Interviewer: The site on this DUF736 domain-containing protein is mostly beta strand, with threonine hydroxyls scattered among hydrophobic side chains. A binder has to cover the greasy patches without leaving buried polar groups unpaired.

The target sequence is: MSTIGTFIRAGDIYTGTLLTLTLNVTVNIVPTDRNSDQGPDYRIYWGSVDCGAAWKRTNEAGRECLSVKIDDPAFPHPIYASLYPDDEPGLFNLVWKRPKG

The starting nanobody is: QVQLQESGGGLVQPGGSLRLSCAASGFTSEDVLQNWVRQAPGEGREWVSSISDGGDQIYYADSVKGRFTIARDNVKNTLYLLMDSLKSDDTAVYYCARLTLVNRRERKFRASWGQGTQVTVSS

Modelled complex:
């Protein structure tokens, strides 16, 4: 597993940075309108560009997290990752694992 | 460890302007993201604005777009928030926050928060 981004949370918004060998971009994870139960809990923006979505989840260990999808034409595949709280209060880590075939 | 101190708050009439500063001191780390967050009395925190390390990615909450400008001075290690056309809804304690990379190989990050500065918009 690899940490590919780090975020702070203020209210219902997460703001942070994707940091990989090829990415260094700042994005916001923004709650959607709560009028619909269908679709994601959050949209993800690079500037004004909608580049993804997130869903509230409980993982296999019973921890609450966000399931995150980020996509761009330059990616060979969408990035699927999980956003977890760090031990440091107010800090959240975006964790990615290479899918097995 | 970075220490952050906000200043520049005060009492201002609606339509007025203020400039907030956030001076950083202490041990330096690689900055990733600098932020302003506010908290009104009896409410949760509200994200206001963010600026990337390179200064080329700047974000504002919808509630402040067109009125607030985030800026930084890397020589003085200071973050600014220029607030114009202030409204009563802008009354809050304003905090700066820094996300820093303390170890690139391990991708270890740290968040640092200031103590806050009060902004009051009242006629």
């Amino acid at each position: 597993m690899s940490t590919i981004g780090t975020f702070i949370r203020a209210g219902d918004i997460y703001t942070g940075t994707l940091l990989t060998l090829t990415l260094n971009v700042t994005v916001n994870i923004v709650p959607t309108d709560r009028n619909s139960d269908q679709g994601p809990d959050y949209r993800i923006y690079w500037g004004s560009v909608d580049c993804g979505a997130a869903w509230k989840r409980t993982n296999e260990a019973g921890r609450e997290c966000l399931s995150v999808k980020i996509d761009d034409p330059a990616f060979p595949h969408p990035i699927y990752a999980s956003l977890y709280p760090d031990d440091e209060p107010g800090l959240f880590n975006l964790v990615w694992k290479r899918p097995k075939g | 460890q970075v220490q952050l101190q906000e200043s520049g708050g005060g009492l201002v009439q609606p339509g007025g302007s203020l400039r907030l500063s956030c001076a950083a001191s202490g041990f330096t780390s690689e900055d990733v993201l600098q932020n302003w967050v506010r908290q009104a009395p009896g409410e949760g925190r509200e994200w206001v604005s963010s600026i990337s390390d390179g200064g080329d990615q700047i974000y504002y909450a919808d509630s402040v777009k067109g009125r607030f400008t985030i800026a930084r001075d890397n020589v003085k290690n200071t973050l600014y928030l220029l607030m114009d056309s202030l409204k009563s809804d802008d009354t809050a304690v304003y905090y700066c926050a820094r996300l820093t990379l303390v170890n690139r190989r391990e991708r270890k990050f740290r968040a640092s928060w200031g103590q806050g500065t009060q902004v009051t918009v009242s006629s």

How should I read the comparisons?

Designer: Every structure and outcome comes from a computed assessment of the interface, not from measurement. Each candidate makes one swap in the running best. Numbering is sequential along each chain, and residues are the nanobody's unless I assign them to the target.

Interviewer: Does lysine in place of Arg110 improve recognition of the target?

Designer: No, predicted recognition is essentially unaffected. In this CDR3 position, either side chain carries a positive charge and only grazes the target's Glu88 and Leu91. Arginine stays.

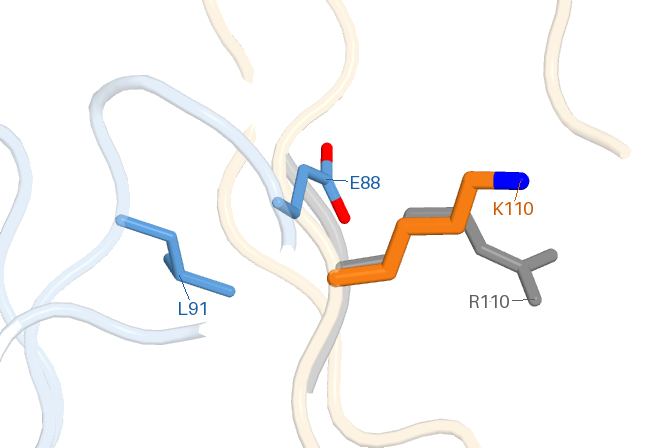
Lysine (orange) in place of Arg110 (gray), with target Glu88 and Leu91 (blue). The close-ups each come from a single predicted structure, whose polar contacts are dashed; only those that persist from model to model count as bonds in the text.

Interviewer: Does serine in place of Leu33, in CDR1, bring stronger binding than the running best?

Designer: No, modelled binding is about the same, so leucine stays. Leucine rests against the target's Thr15, Gly16 and Thr26, whereas serine just brushes its Thr17. New packing elsewhere may compensate: Trp47 meets target Ala10, and Leu99 meets target Ile8.

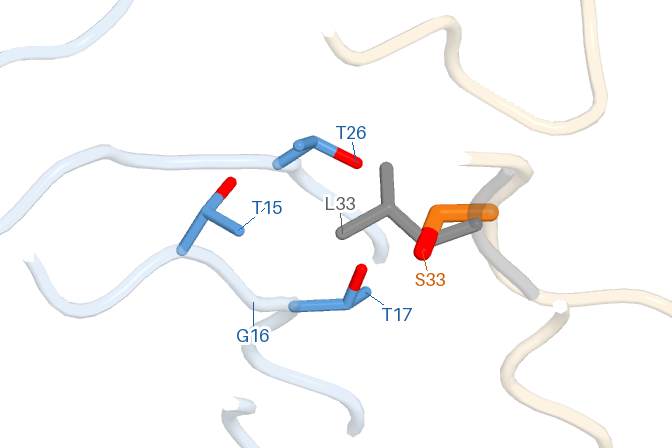
Serine in place of Leu33, with target Thr15, Gly16, Thr17 and Thr26.

Interviewer: Tell me whether the candidate with glutamine in place of Leu33 gains or loses affinity.

Designer: It gains predicted affinity and becomes the running best. Glutamine still lies against the target's Gly16 and Thr26, and adds hydrogen bonds to its Thr15 and Thr17. An amide probably suits these hydroxyls better than a hydrocarbon does.

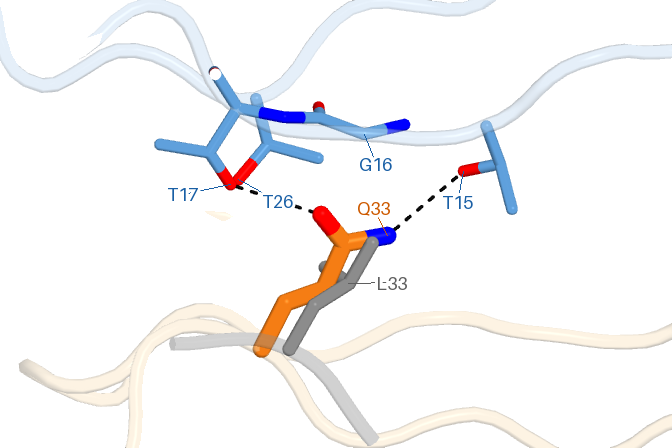
Glutamine in place of Leu33, with target Thr15, Gly16, Thr17 and Thr26.

Interviewer: Does histidine in place of Gln33 improve recognition?

Designer: No, computed recognition hardly changes, so glutamine stays. Histidine keeps the packing and the hydrogen bond to target Thr17, though not the one to target Thr15. Trp47 also leaves that Thr15, while Leu99 picks up target Phe7. Either polar side chain seems long enough to serve.

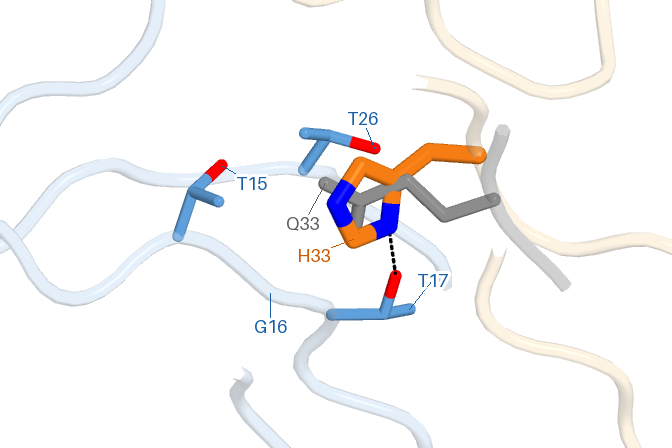
Histidine in place of Gln33, with target Thr15, Gly16, Thr17 and Thr26.

Interviewer: Does histidine in place of Ala111, in CDR3, strengthen binding?

Designer: No, predicted binding weakens. Histidine presses against the target's Ile8 and Leu91, which alanine only skims, but Trp113 loses target Ile8 and Gln57 loses target Val25. The ring may gain its contacts at the expense of others.

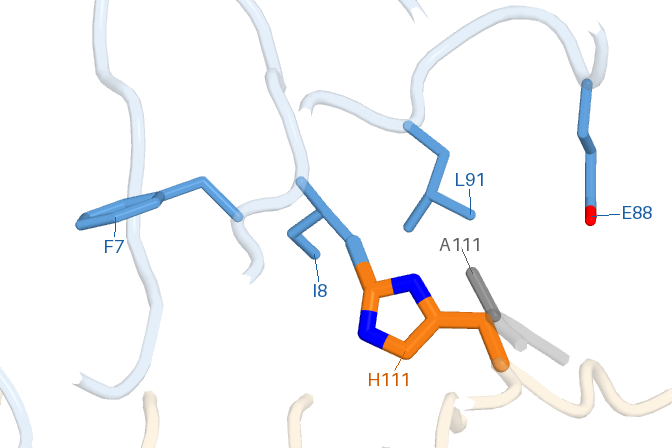
Histidine in place of Ala111, with target Phe7, Ile8, Glu88 and Leu91.

Interviewer: With tryptophan in place of Gln57, in CDR2, is affinity gained or lost?

Designer: It is predicted to fall. Glutamine lies along the target's Val25 and Thr26, and hydrogen-bonds to its Thr26 backbone and its Trp46. Tryptophan trades all that for contact with target Gly47, so bulk appears a poor substitute for the amide.

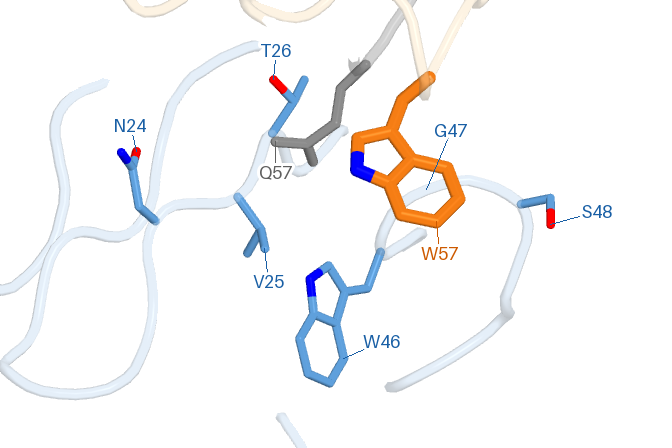
Tryptophan in place of Gln57, with target Val25, Thr26, Trp46 and Gly47.

Interviewer: Does tryptophan in place of Tyr59, also in CDR2, confer better recognition?

Designer: No, modelled recognition worsens. Both rings cover the target's Thr26, Trp46 and Gly47, but only tyrosine hydrogen-bonds to the target backbone at Thr26 and Gly47. Gln57 also loses its backbone bond and its contact with target Val25. The missing hydroxyl is a likely cause.

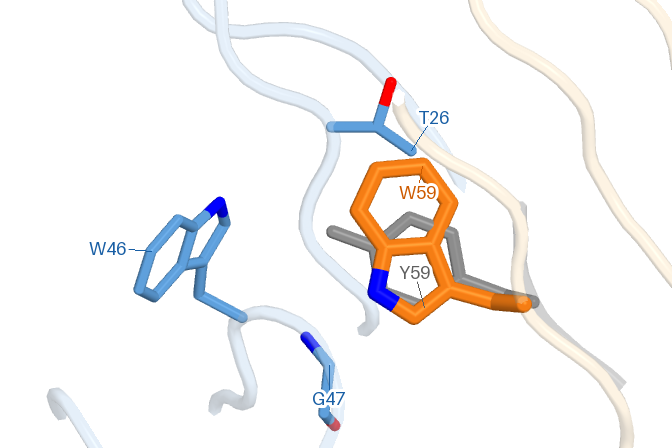
Tryptophan in place of Tyr59, with target Thr26, Trp46 and Gly47.

Interviewer: Does serine in place of Gln57 bring stronger binding?

Designer: No, binding is expected to weaken. Serine keeps only a glancing contact with target Trp46. Although polar, it seems too short to make glutamine's hydrogen bonds.

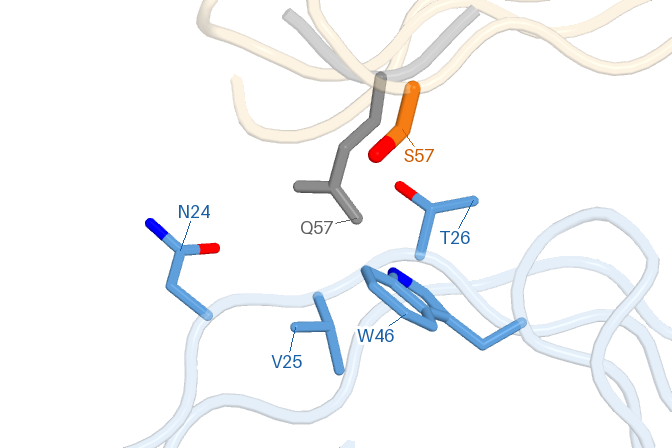
Serine in place of Gln57, with target Val25, Thr26 and Trp46.

Interviewer: Tell me whether glycine in place of Tyr59 raises or lowers affinity.

Designer: It lowers computed affinity. The ring's packing and both hydrogen bonds disappear, with no lasting contact to replace them. Val32 and Gln33 also lose their hold on target Thr17.

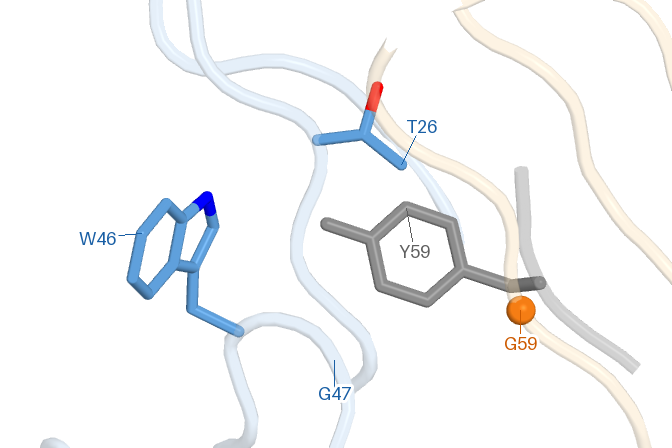
Glycine in place of Tyr59, with target Thr26, Trp46 and Gly47.

Interviewer: Does serine in place of Tyr59 improve recognition?

Designer: No, predicted recognition is about level, and tyrosine stays. Serine gives up tyrosine's contacts, and Gln33 loses its bond to target Thr17, but serine hydrogen-bonds to target Asn28. Since tryptophan and glycine both fare worse, a hydrogen bond from this position may matter more than a ring.

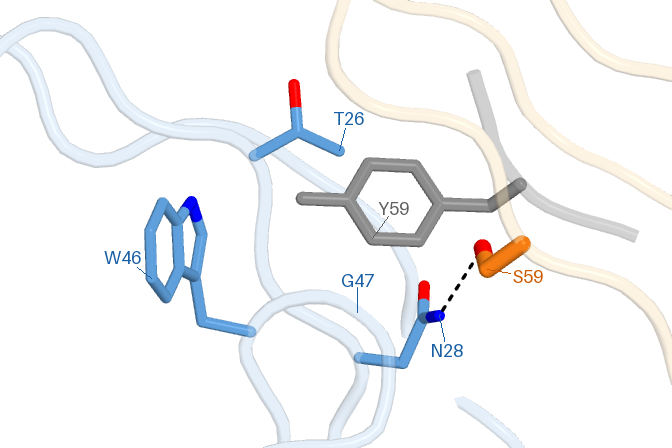
Serine in place of Tyr59, with target Thr26, Asn28, Trp46 and Gly47.

Interviewer: Does glycine in place of Gln57 give stronger binding than the running best?

Designer: No, modelled binding weakens. Glycine makes no persistent contact, Tyr59 loses its bond to the target's Thr26 backbone, and Gln33 lets go of target Thr17 and Thr26. Glutamine's combination of reach and polarity may help seat other residues too.

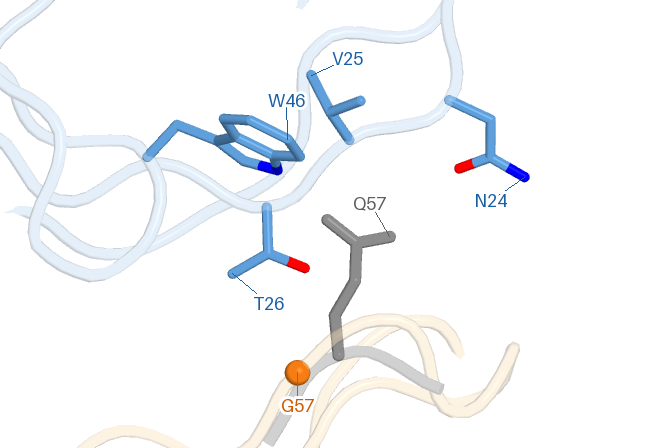
Glycine in place of Gln57, with target Val25, Thr26 and Trp46.

Interviewer: Does the candidate with aspartate in place of Gln34, in CDR1, gain or lose affinity?

Designer: It gains predicted affinity, so Asp34 joins Gln33 in the running best. Neither the old nor the new side chain consistently touches the target, and the contacts do not explain the gain.

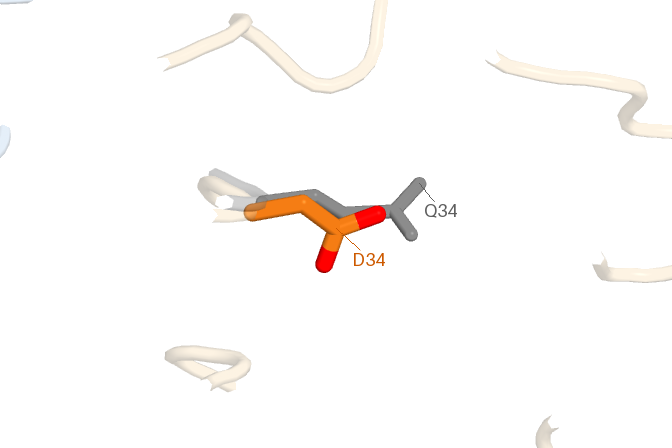
Aspartate in place of the nanobody's Gln34.

Interviewer: Does arginine in place of Ala97, in CDR3, improve recognition?

Designer: No, computed recognition worsens sharply. Alanine just reaches target Ile8, and with arginine the complex has no reliable predicted arrangement. A long, charged side chain may not fit there, but there are no dependable contacts to confirm that.

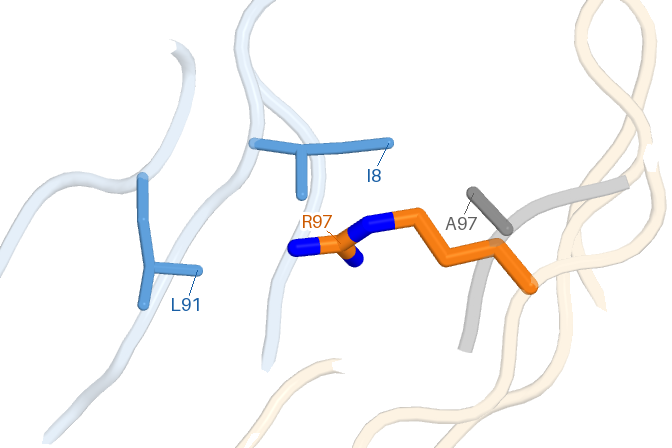
Arginine in place of Ala97, with target Ile8 and Leu91.

Interviewer: Does threonine in place of Ser52, in CDR2, strengthen binding?

Designer: No, predicted binding is far weaker. Serine lightly touches target Thr26, while the threonine candidate cannot be placed on the target with confidence. Crowding by the extra methyl group is plausible, but only a guess.

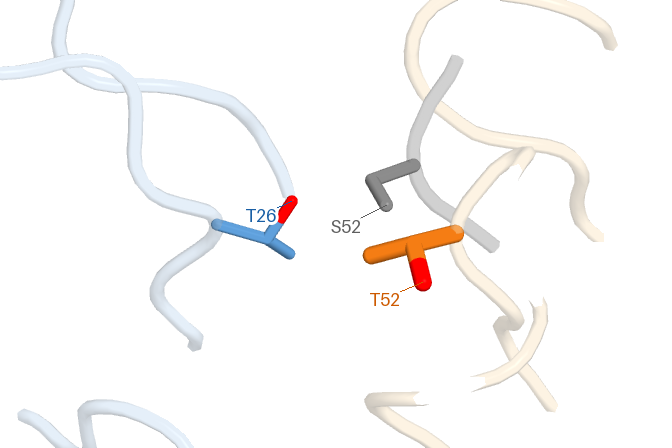
Threonine in place of Ser52, with target Thr26.

Interviewer: Tell me whether leucine in place of Val32, in CDR1, raises or lowers affinity.

Designer: It raises modelled affinity greatly, and Leu32 enters the running best. Valine rests on target Thr17, and leucine keeps that contact while extending to target Leu19. Covering that hydrophobic side chain probably accounts for the gain.

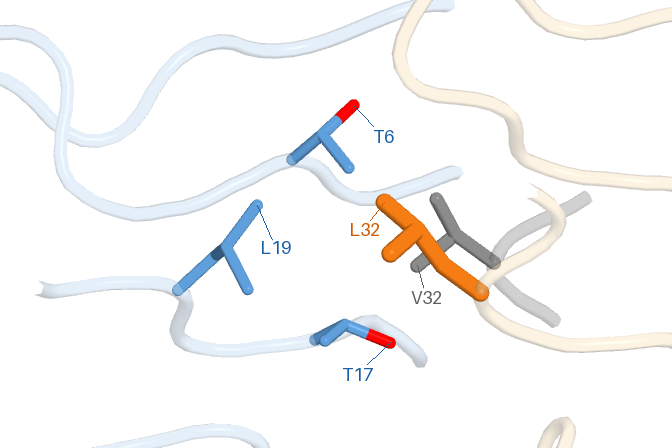
Leucine in place of Val32, with target Thr6, Thr17 and Leu19.

Interviewer: Does glutamine in place of Asn35, also in CDR1, confer better recognition?

Designer: No, predicted recognition is much worse. Asparagine sits against target Ile8, whereas glutamine hydrogen-bonds to the side chain and backbone of target Thr15. Gln33 trades its own bond to that threonine for one to target Thr26, and Ala111 settles onto target Ile8, but Leu32 loses both target Thr17 and Leu19. The longer amide seems to compete with Gln33 and unseat the loop.

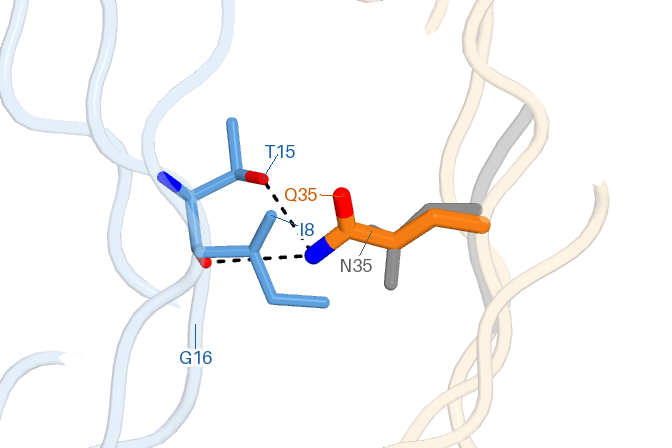
Glutamine in place of Asn35, with target Ile8, Thr15 and Gly16.

Interviewer: Does leucine in place of Phe109, in CDR3, bring stronger binding?

Designer: No, computed binding weakens. Phenylalanine spans the target's Thr3, Thr6 and Leu19, and of these leucine keeps only Thr6. Leu32 also loses target Leu19, and Leu99 loses target Thr6 and Phe7. Arg110 gains salt bridges to target Asp86 and Glu88, but apparently they cannot replace the packing around the ring.

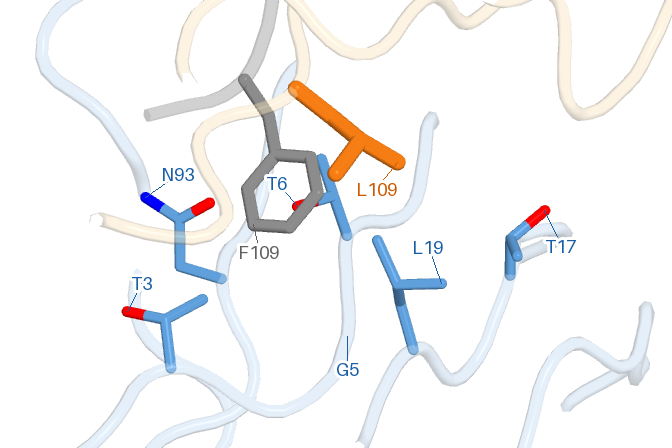
Leucine in place of Phe109, with target Thr3, Thr6 and Leu19.

Interviewer: Which candidate is best overall?

Designer: The one carrying Leu32, Gln33 and Asp34. It is predicted to bind far better than the starting nanobody, with a confidently modelled interface.

Its sequence is: QVQLQESGGGLVQPGGSLRLSCAASGFTSEDLQDNWVRQAPGEGREWVSSISDGGDQIYYADSVKGRFTIARDNVKNTLYLLMDSLKSDDTAVYYCARLTLVNRRERKFRASWGQGTQVTVSS

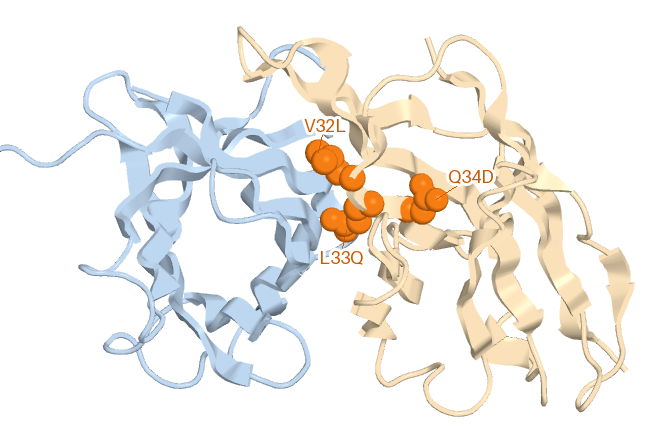
The whole final complex, with the target pale blue, the nanobody pale orange and the side chains that differ from the start as orange spheres.

Interviewer: What does this target want from a binder?

Designer: The predictions favor hydrophobic cover around the target's Leu19 and Thr6, from leucine at 32 and phenylalanine at 109, alongside Leu99 and Leu101. Over the target's Thr15, Thr17 and Thr26, they favor polar side chains with reach: glutamine or histidine at 33, and glutamine at 57. Position 59 does best with a hydrogen-bonding hydroxyl, from tyrosine or serine, and aspartate is preferred at 34 for reasons that remain unclear. Framework residues Val37, Arg45, Trp47 and Trp113 also meet the target, though no swap tests them.

The predictions disfavor enlarging Asn35, Ser52, Ala97 or Ala111, shrinking Gln57 or Phe109, and putting tryptophan or glycine at 57 or 59. They also argue against adding a hydrogen bond or salt bridge at the cost of the packing on the target's Leu19.